The binder covered a mixed surface on its target, a guanylate cyclase domain-containing protein from Onchocercidae: a largely hydrophobic helical patch beside strands and loops bearing polar and charged side chains.

Target sequence: LCYFGIINQHGIRSIAAELKAGRAIIPRNYQSVTVGFCQIVEFMHLMEQCTPEQVISFLNEAFMIFDEVIKCHDAYKVETTGETYMMASGVPSENGGQHVFEIAEIALQIREVTSAPNWHLRVRIGFHCGPIAAGVIGLRSPRYCLFGDTVNFASRMQSNCEPNQIQVAESTAKILMGHPNSKYKLTKRGVVRVKGKGIFHCCEKLDFCLY

Starting minibinder, 94 residues: DDDELNYSPERIKRTMRLMFQAMRMLRSGDDDADRDEIRETFEELYDALGGNTRLQNMALDLIDAVESSSLEALYSRLSDLFERFQSLIRRSRR

Folding the sequences together gives this model.
């Protein structure tokens, strides 16, 4: 029941009906989804200076703000873990290629909101487009989980990202720039070392100009 | 009692750091991820959760599954443990 409010209205009815009947949700493959991760940079300072209750309260408040941004877009909050917020578009409901633009706009809005005087926070955001599998895991605490290389790539884009930047791989950058009137400004970052893979990965750094 | 944490604030924060470290390891790796290193981190988490039988049992489930489960399944189980830990922090400190 706790994750029903995260799924859009059509998905909420279907998943709720299956769970009420005591049936497991069969994993589904999606060919084109965008997955994003947002990390709060200042988390280490928060842990040093605050009580555990203050740390948890701060994270919940920050993630509630991210939830408000998500609600304005065709996107799905997947989970929050530690200082990291995971989101996706194109699941549970496919949206005809809009998923990459939805996540890009969310990333820009999150960075803008967290930079405001009330927060003074920096975020690291990474996202990636590609296929995924999604399904419900966990009998006692069911969770809608996303699997596949696209998720791992999105996570690596975020973890290798500089503070207060939004990072995507070249394939995603091409989609963002492919609109004739694209307003997205992207700066190529070059080769980035990916832990465990050596020096092979070329990543695009995404800087947005608001017009 | 398993409905409370009798941990100092510093122990709670150290335990939170271990959980976050484990979560990052599970998300940043692929199937080539160093399962021995992950297991060691889960063992440290188990020790840090001493005094709470339910949380320790959840950590044991992670240790037992480290070689046989996907990183995604391990992440899901660790997330369940963290949610329980968070709820106990909120109750114990109010």
């Amino acid at each position: 029941l706790c994750y029903f409010g995260i799924i859009n209205q059509h998905g909420i009815r279907s998943i709720a009906a299956e769970l009420k009947a005591g049936r497991a949700i069969i994993p589904r493959n999606y060919q084109s989804v965008t997955v994003g991760f947002c990390q709060i940079v200042e988390f280490m300072h928060l842990m040093e200076q605050c009580t555990p209750e203050q740390v948890i309260s701060f994270l919940n408040e920050a993630f509630m703000i991210f939830d408000e941004v998500i609600k304005c877009h065709d996107a799905y909050k997947v989970e929050t873990t530690g200082e990291t917020y995971m989101m996706a578009s194109g699941v549970p409901s496919e949206n005809g290629g809009q998923h990459v633009f939805e996540i890009a706009e969310i990333a820009l809005q999150i960075r803008e909101v967290t930079s405001a005087p009330n927060w003074h926070l920096r975020v690291r955001i990474g996202f990636h487009c590609g296929p995924i599998a999604a399904g419900v895991i966990g009998l006692r605490s069911p969770r809608y989980c996303l699997f596949g290389d696209t998720v791992n790539f999105a996570s690596r884009m975020q973890s290798n990202c500089e503070p207060n930047q939004i990072q995507v791989a070249e394939s995603t950058a091409k989609i963002l720039m492919g609109h004739p009137n694209s307003k997205y400004k992207l700066t190529k970052r070059g080769v980035v070392r990916v832990k465990g893979k050596g020096i092979f990965h070329c990543c695009e750094k995404l800087d947005f100009c608001l017009y | 009692d398993d409905d409370e944490l009798n941990y100092s604030p510093e122990r709670i924060k150290r335990t939170m750091r271990l959980m976050f470290q484990a979560m990052r390891m599970l998300r940043s790796g692929d199937d080539d991820a160093d399962r021995d290193e992950i297991r060691e981190t889960f063992e440290e988490l188990y020790d840090a959760l001493g005094g709470n039988t339910r949380l320790q049992n959840m950590a044991l489930d992670l240790i037992d599954a480290v070689e046989s489960s996907s990183l995604e399944a391990l992440y899901s189980r660790l997330s369940d443990l963290f949610e329980r830990f968070q709820s106990l922090i909120r109750r114990s400190r109010r």

All structures and effects on binding were computed, not measured. Each design was made from the current lead, initially the starting sequence, and every swap was in the binder.

The first design was Q86→M + R93→I, in helix 4. Q86 had rested on target I56, and R93 had formed a salt bridge with target E53. Per the model, the pair probably lowered affinity. The variant could not be placed reliably, so the loss of the charge pair was only a possible cause.

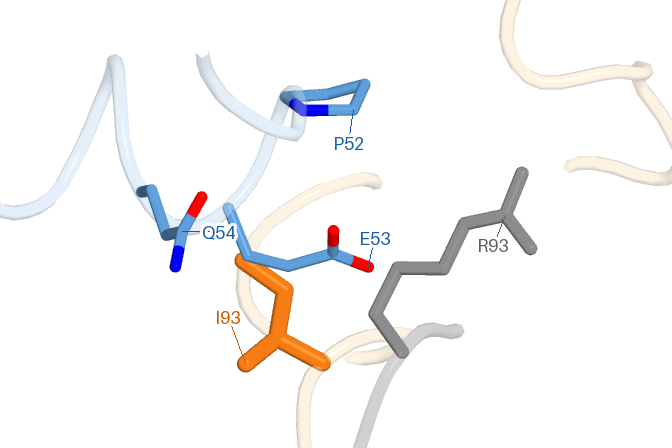
R93→I overlaid on the earlier pose, with the old side chain gray, the new one orange, and target P52, E53 and Q54 blue. Throughout, dashed lines are the polar contacts of just the one model drawn; the text counts only contacts that most of the models share.

F20→E + F82→I changed two aromatic residues: F20 in helix 1 lay against target F43 and G82, while F82 grazed that glycine. These swaps yielded a looser predicted binder, with no dependable pose. Putting a carboxylate against a hydrophobic patch was plausibly costly.

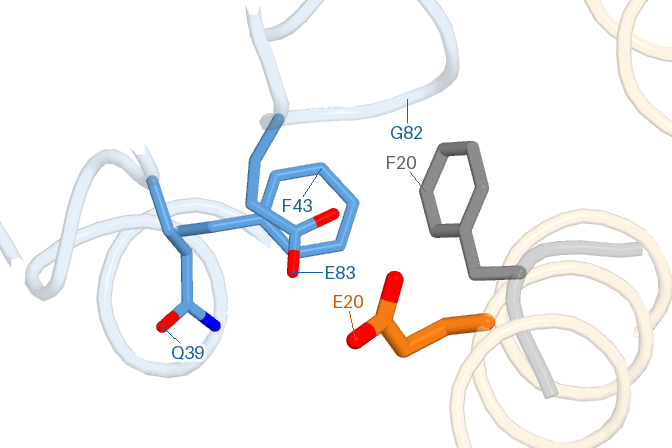
F20→E with target Q39, F43, G82 and E83.

In R17→K + E83→D, binder R17 had brushed target M47 and E48, and binder E83 had just reached target R143. Predicted binding was preserved, and the lead stayed. K17 met M47 and paired with E48, while D83 paired with R143. Such salt bridges may gain little over contact with water.

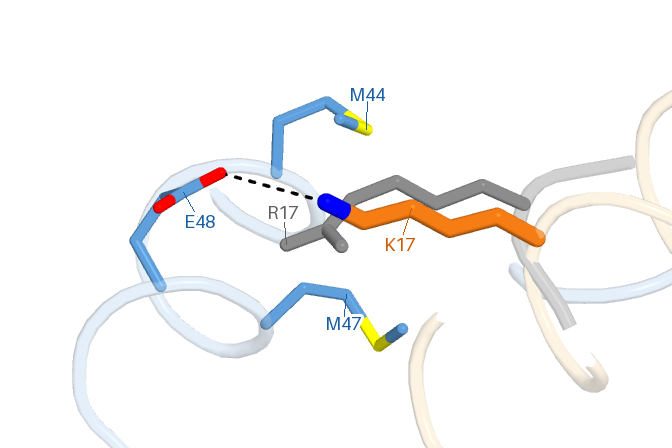
R17→K with target M44, M47 and E48.

K13→N + F20→L altered helix 1. K13 had hydrogen-bonded to the backbone of target M47 and C50 and leaned on M47 and P52, while F20 covered target F43 and G82. According to the structural model, the swaps decreased binding. No reliable pose emerged, though both shorter side chains may have fallen short of their partners.

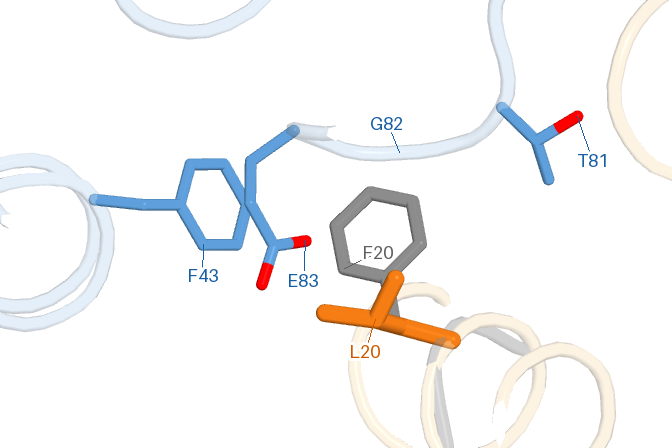
F20→L overlaid on the earlier pose, with target F43, T81, G82 and E83.

P9→N + L60→Q replaced a helix 1 proline touching target P52 and a helix 3 leucine with no lasting target contact. The variant was predicted to bind better and became the current lead. N9 still touched P52 and Q60 made no steady contact, so the contacts did not explain the gain.

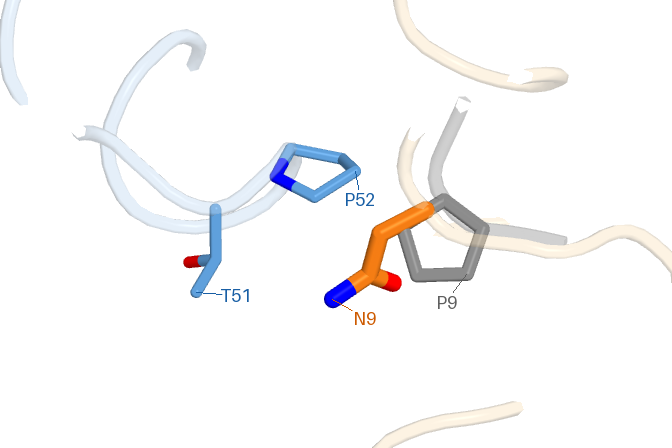
P9→N with target T51 and P52.

N9→D + D80→W changed the contact with target P52 and the aspartate paired with target R143. It seemed to leave predicted affinity lower. D9 kept P52 but sat near target E53, and W80 lay on target S141 without the salt bridge. Repulsion between acids and the lost charge pair could each have contributed.

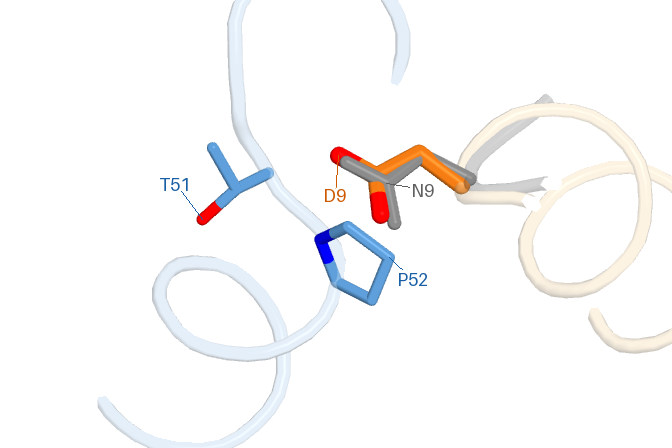
N9→D with target T51 and P52.

Before R27→Y + I89→E + R93→N, the two arginines had paired with target E79 and E53, respectively, and I89 had sat against target I56. Per the model, the swaps probably lowered affinity greatly. No pose was trustworthy, but removing two positive charges and adding a negative one likely suited these acidic and nonpolar partners poorly.

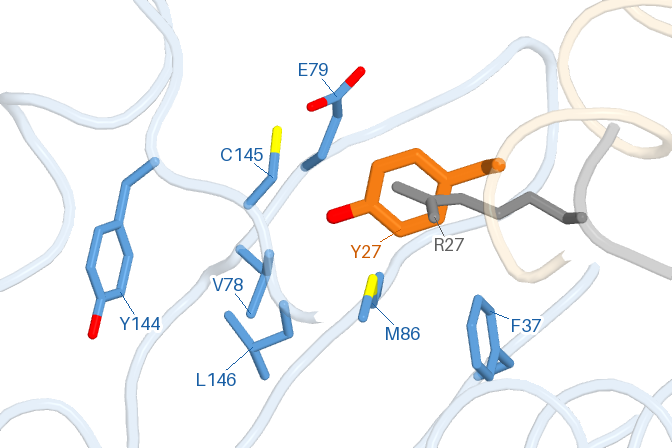
R27→Y with target F37, E79, M86, L146 and their neighbours.

E83→Q + I89→P acted on helix 4, where binder E83 now paired with target R143 and I89 touched target I56. It yielded a looser binder in the prediction. Q83 kept a hydrogen bond to R143, but P89 lost steady contact. Proline may have disturbed the helix, and new contacts from binder M16 and R90 to target I56 and E53 did not compensate.

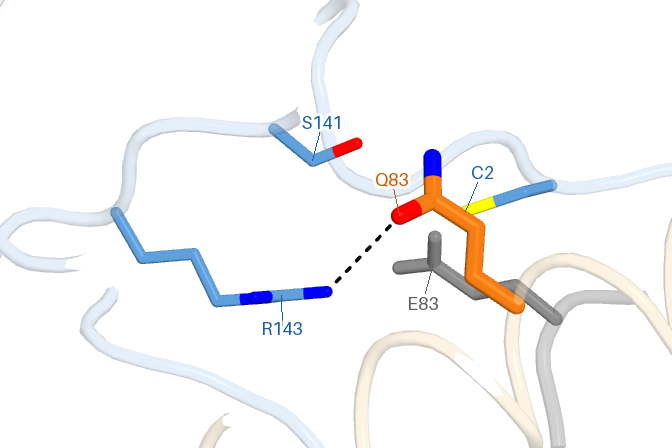
E83→Q with target C2, S141 and R143.

N9→W + E72→I replaced residues lying against target P52 and F147, respectively. Modelled binding was severely impaired, and the binder had no credible placement. Tryptophan might have crowded its site, or branched isoleucine might have fitted helix 4 poorly, but the effects could not be separated.

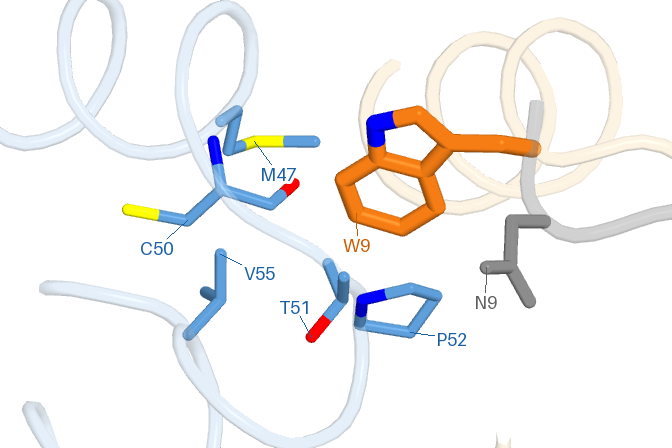
N9→W with target M47, C50, T51, P52 and V55.

In N9→A + F20→M, the old side chains had touched target P52 and the F43 and G82 patch. The variant was expected to bind worse. A9 retained P52, and M20 kept both partners while adding target M44. Fit may have mattered more than reach, since flexible methionine cannot reproduce a flat, rigid ring.

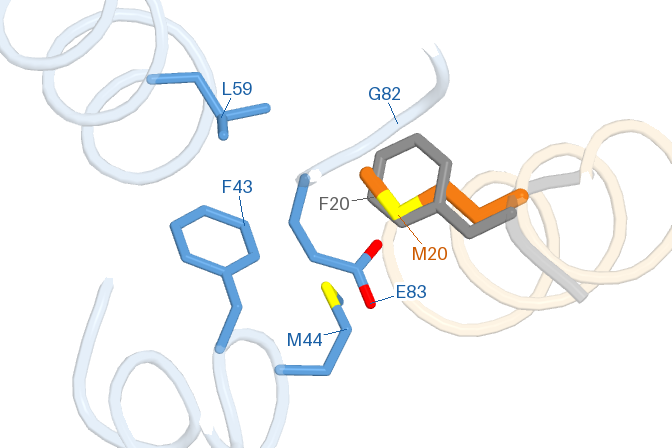
F20→M with target F43, M44, L59, G82 and E83.

E72→N + R90→M changed helix 4, where E72 had rested on target F147 and R90 had skimmed target I56. According to the structural model, it increased binding greatly, and it became the current lead. N72 contacted target I137, C145 and F147, and M90 settled against target E53 and I56. Binder D80 gained a hydrogen bond to target S141, while binder Y75 lost one to target E79. Neutral side chains probably suited these largely nonpolar spots, although neither swap was tested alone.

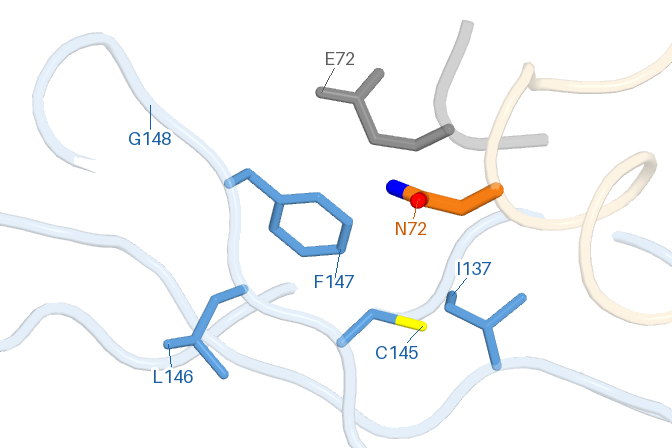
E72→N with target I137, C145, L146, F147 and G148.

M23→Q + N72→G + R93→A involved three sites: M23 on target T81, N72 on target I137, C145 and F147, and R93 on target E53. The variant was computed to bind better and became the current lead. In a shifted pose, Q23 kept T81 and hydrogen-bonded to the backbone of target G82, G72 only grazed target E18 and R143, and A93 still touched E53. Binder M16 gained target P52, V55 and I56, while R27 lost its salt bridge to target E79 and Y75 its hydrogen bond to target T81. Better seating of helix 1 may have outweighed the losses.

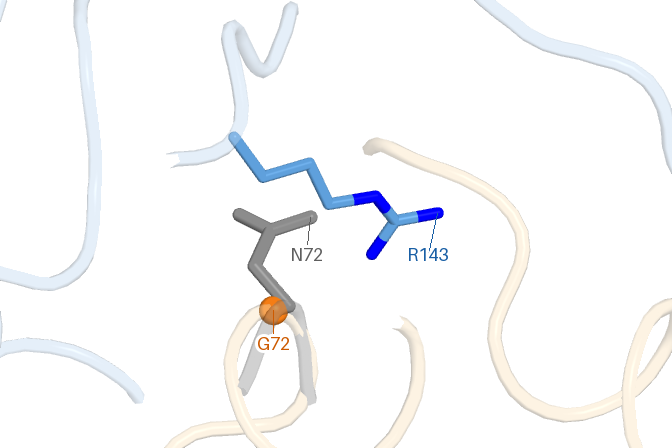
N72→G with target R143, the old binder overlaid on the new pose.

In D31→E + Q86→T, loop residue D31 had hydrogen-bonded to target S14 and N152, close to the like charge of target D149, and Q86 had touched target I56. The swaps seemed to leave predicted affinity where it was, and were not kept. E31 scarcely reached N152, while T86 retained I56. Relief from repulsion perhaps offset the lost hydrogen bonds.

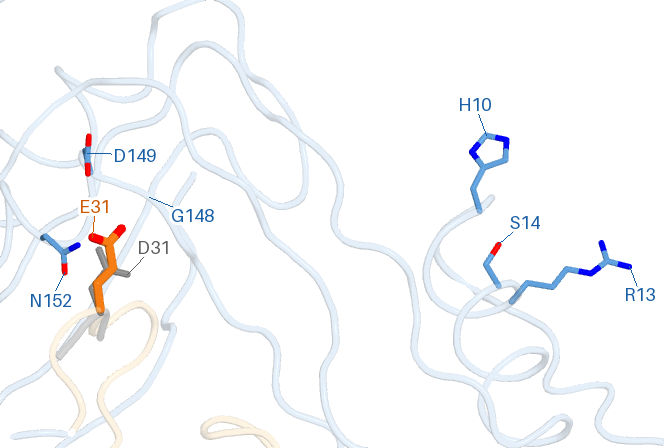
D31→E with target H10, R13, S14, G148, D149 and N152.

F20→L + D31→E combined that loop swap with a change to the ring now nestled among target F43, M47, L59 and G82. Per the model, it probably lowered affinity. The pose moved, L20 kept only F43, E31 had no stable partner, and binder M16 lost target P52, V55 and I56, although Q23 and R27 gained hydrogen bonds. Because D31→E had been tolerated in the preceding design, losing the ring was the likelier cause.

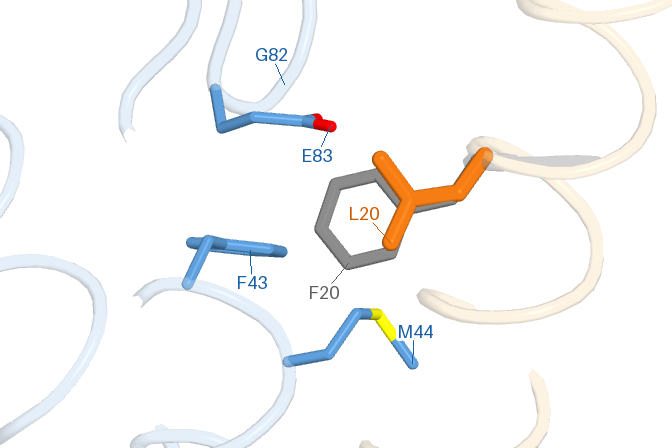
F20→L with target F43, M44, G82 and E83, the old binder overlaid on the new pose.

R24→N + Q86→D replaced an arginine paired with target E83 and a glutamine on target I56. It yielded a far looser predicted binder. The pose shifted, leaving N24 and D86 only glancing contacts with target T81 and I56. Binder M16, F20 and Q23 each lost an interaction, though Y75 and D80 gained polar ones. The salt bridge may have held helix 1 in register, and aspartate was probably a poor neighbour for isoleucine.

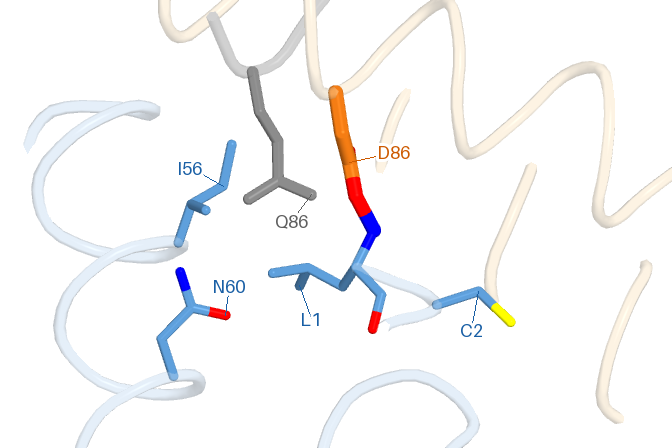
Q86→D with target L1, C2, I56 and N60.

In S68→T + I89→V, S68 had lightly touched target A21, and I89 had lain across target P52, E53 and I56. Computed binding was preserved, and the lead was unchanged. T68 made no persistent contact, while V89 kept the same partners, suggesting that a smaller hydrophobic side chain sufficed.

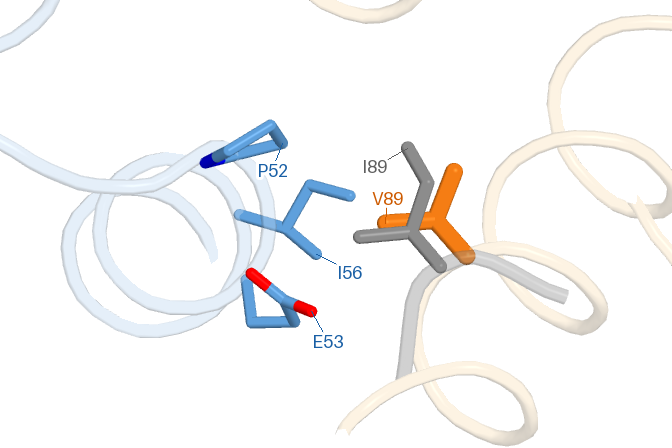
I89→V with target P52, E53 and I56.

The best design overall carried P9→N + M23→Q + L60→Q + E72→G + R90→M + R93→A. It was predicted to bind far better than the start, with a confidently modelled interface.

Final sequence: DDDELNYSNERIKRTMRLMFQAQRMLRSGDDDADRDEIRETFEELYDALGGNTRLQNMAQDLIDAVESSSLGALYSRLSDLFERFQSLIMRSAR

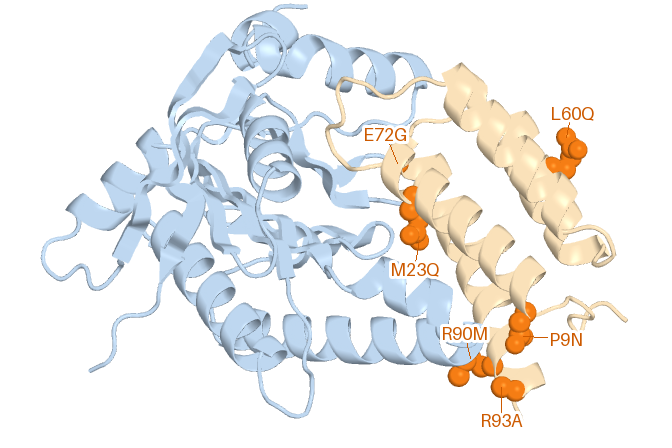
The final complex, with the target pale blue, the binder pale orange, and side chains that differ from the start as orange spheres.

For this target, the predictions favored a hydrophobic face on helix 1, with M16 against target M47, P52, V55 and I56, and aromatic F20 against target F43 and L59. Every design that replaced F20 fared worse, though each carried another swap. Polar contacts framed this face: K13 and Q23 reached the target backbone, and R24 paired with target E83. The loop from R27 to D31 added hydrogen bonds to target E79, L146 and N152.

On helix 4, the predictions favored uncharged side chains around target I56: glutamine or threonine at 86, isoleucine or valine at 89, and methionine at 90. Asparagine or glycine at 72 appeared in improved designs, and arginine at 93 was dispensable. The changes to avoid, all inferred from combined swaps, were acids at binder positions 9, 20, 86 and 89, proline at 89, and removal of the F20 ring or the R24 charge.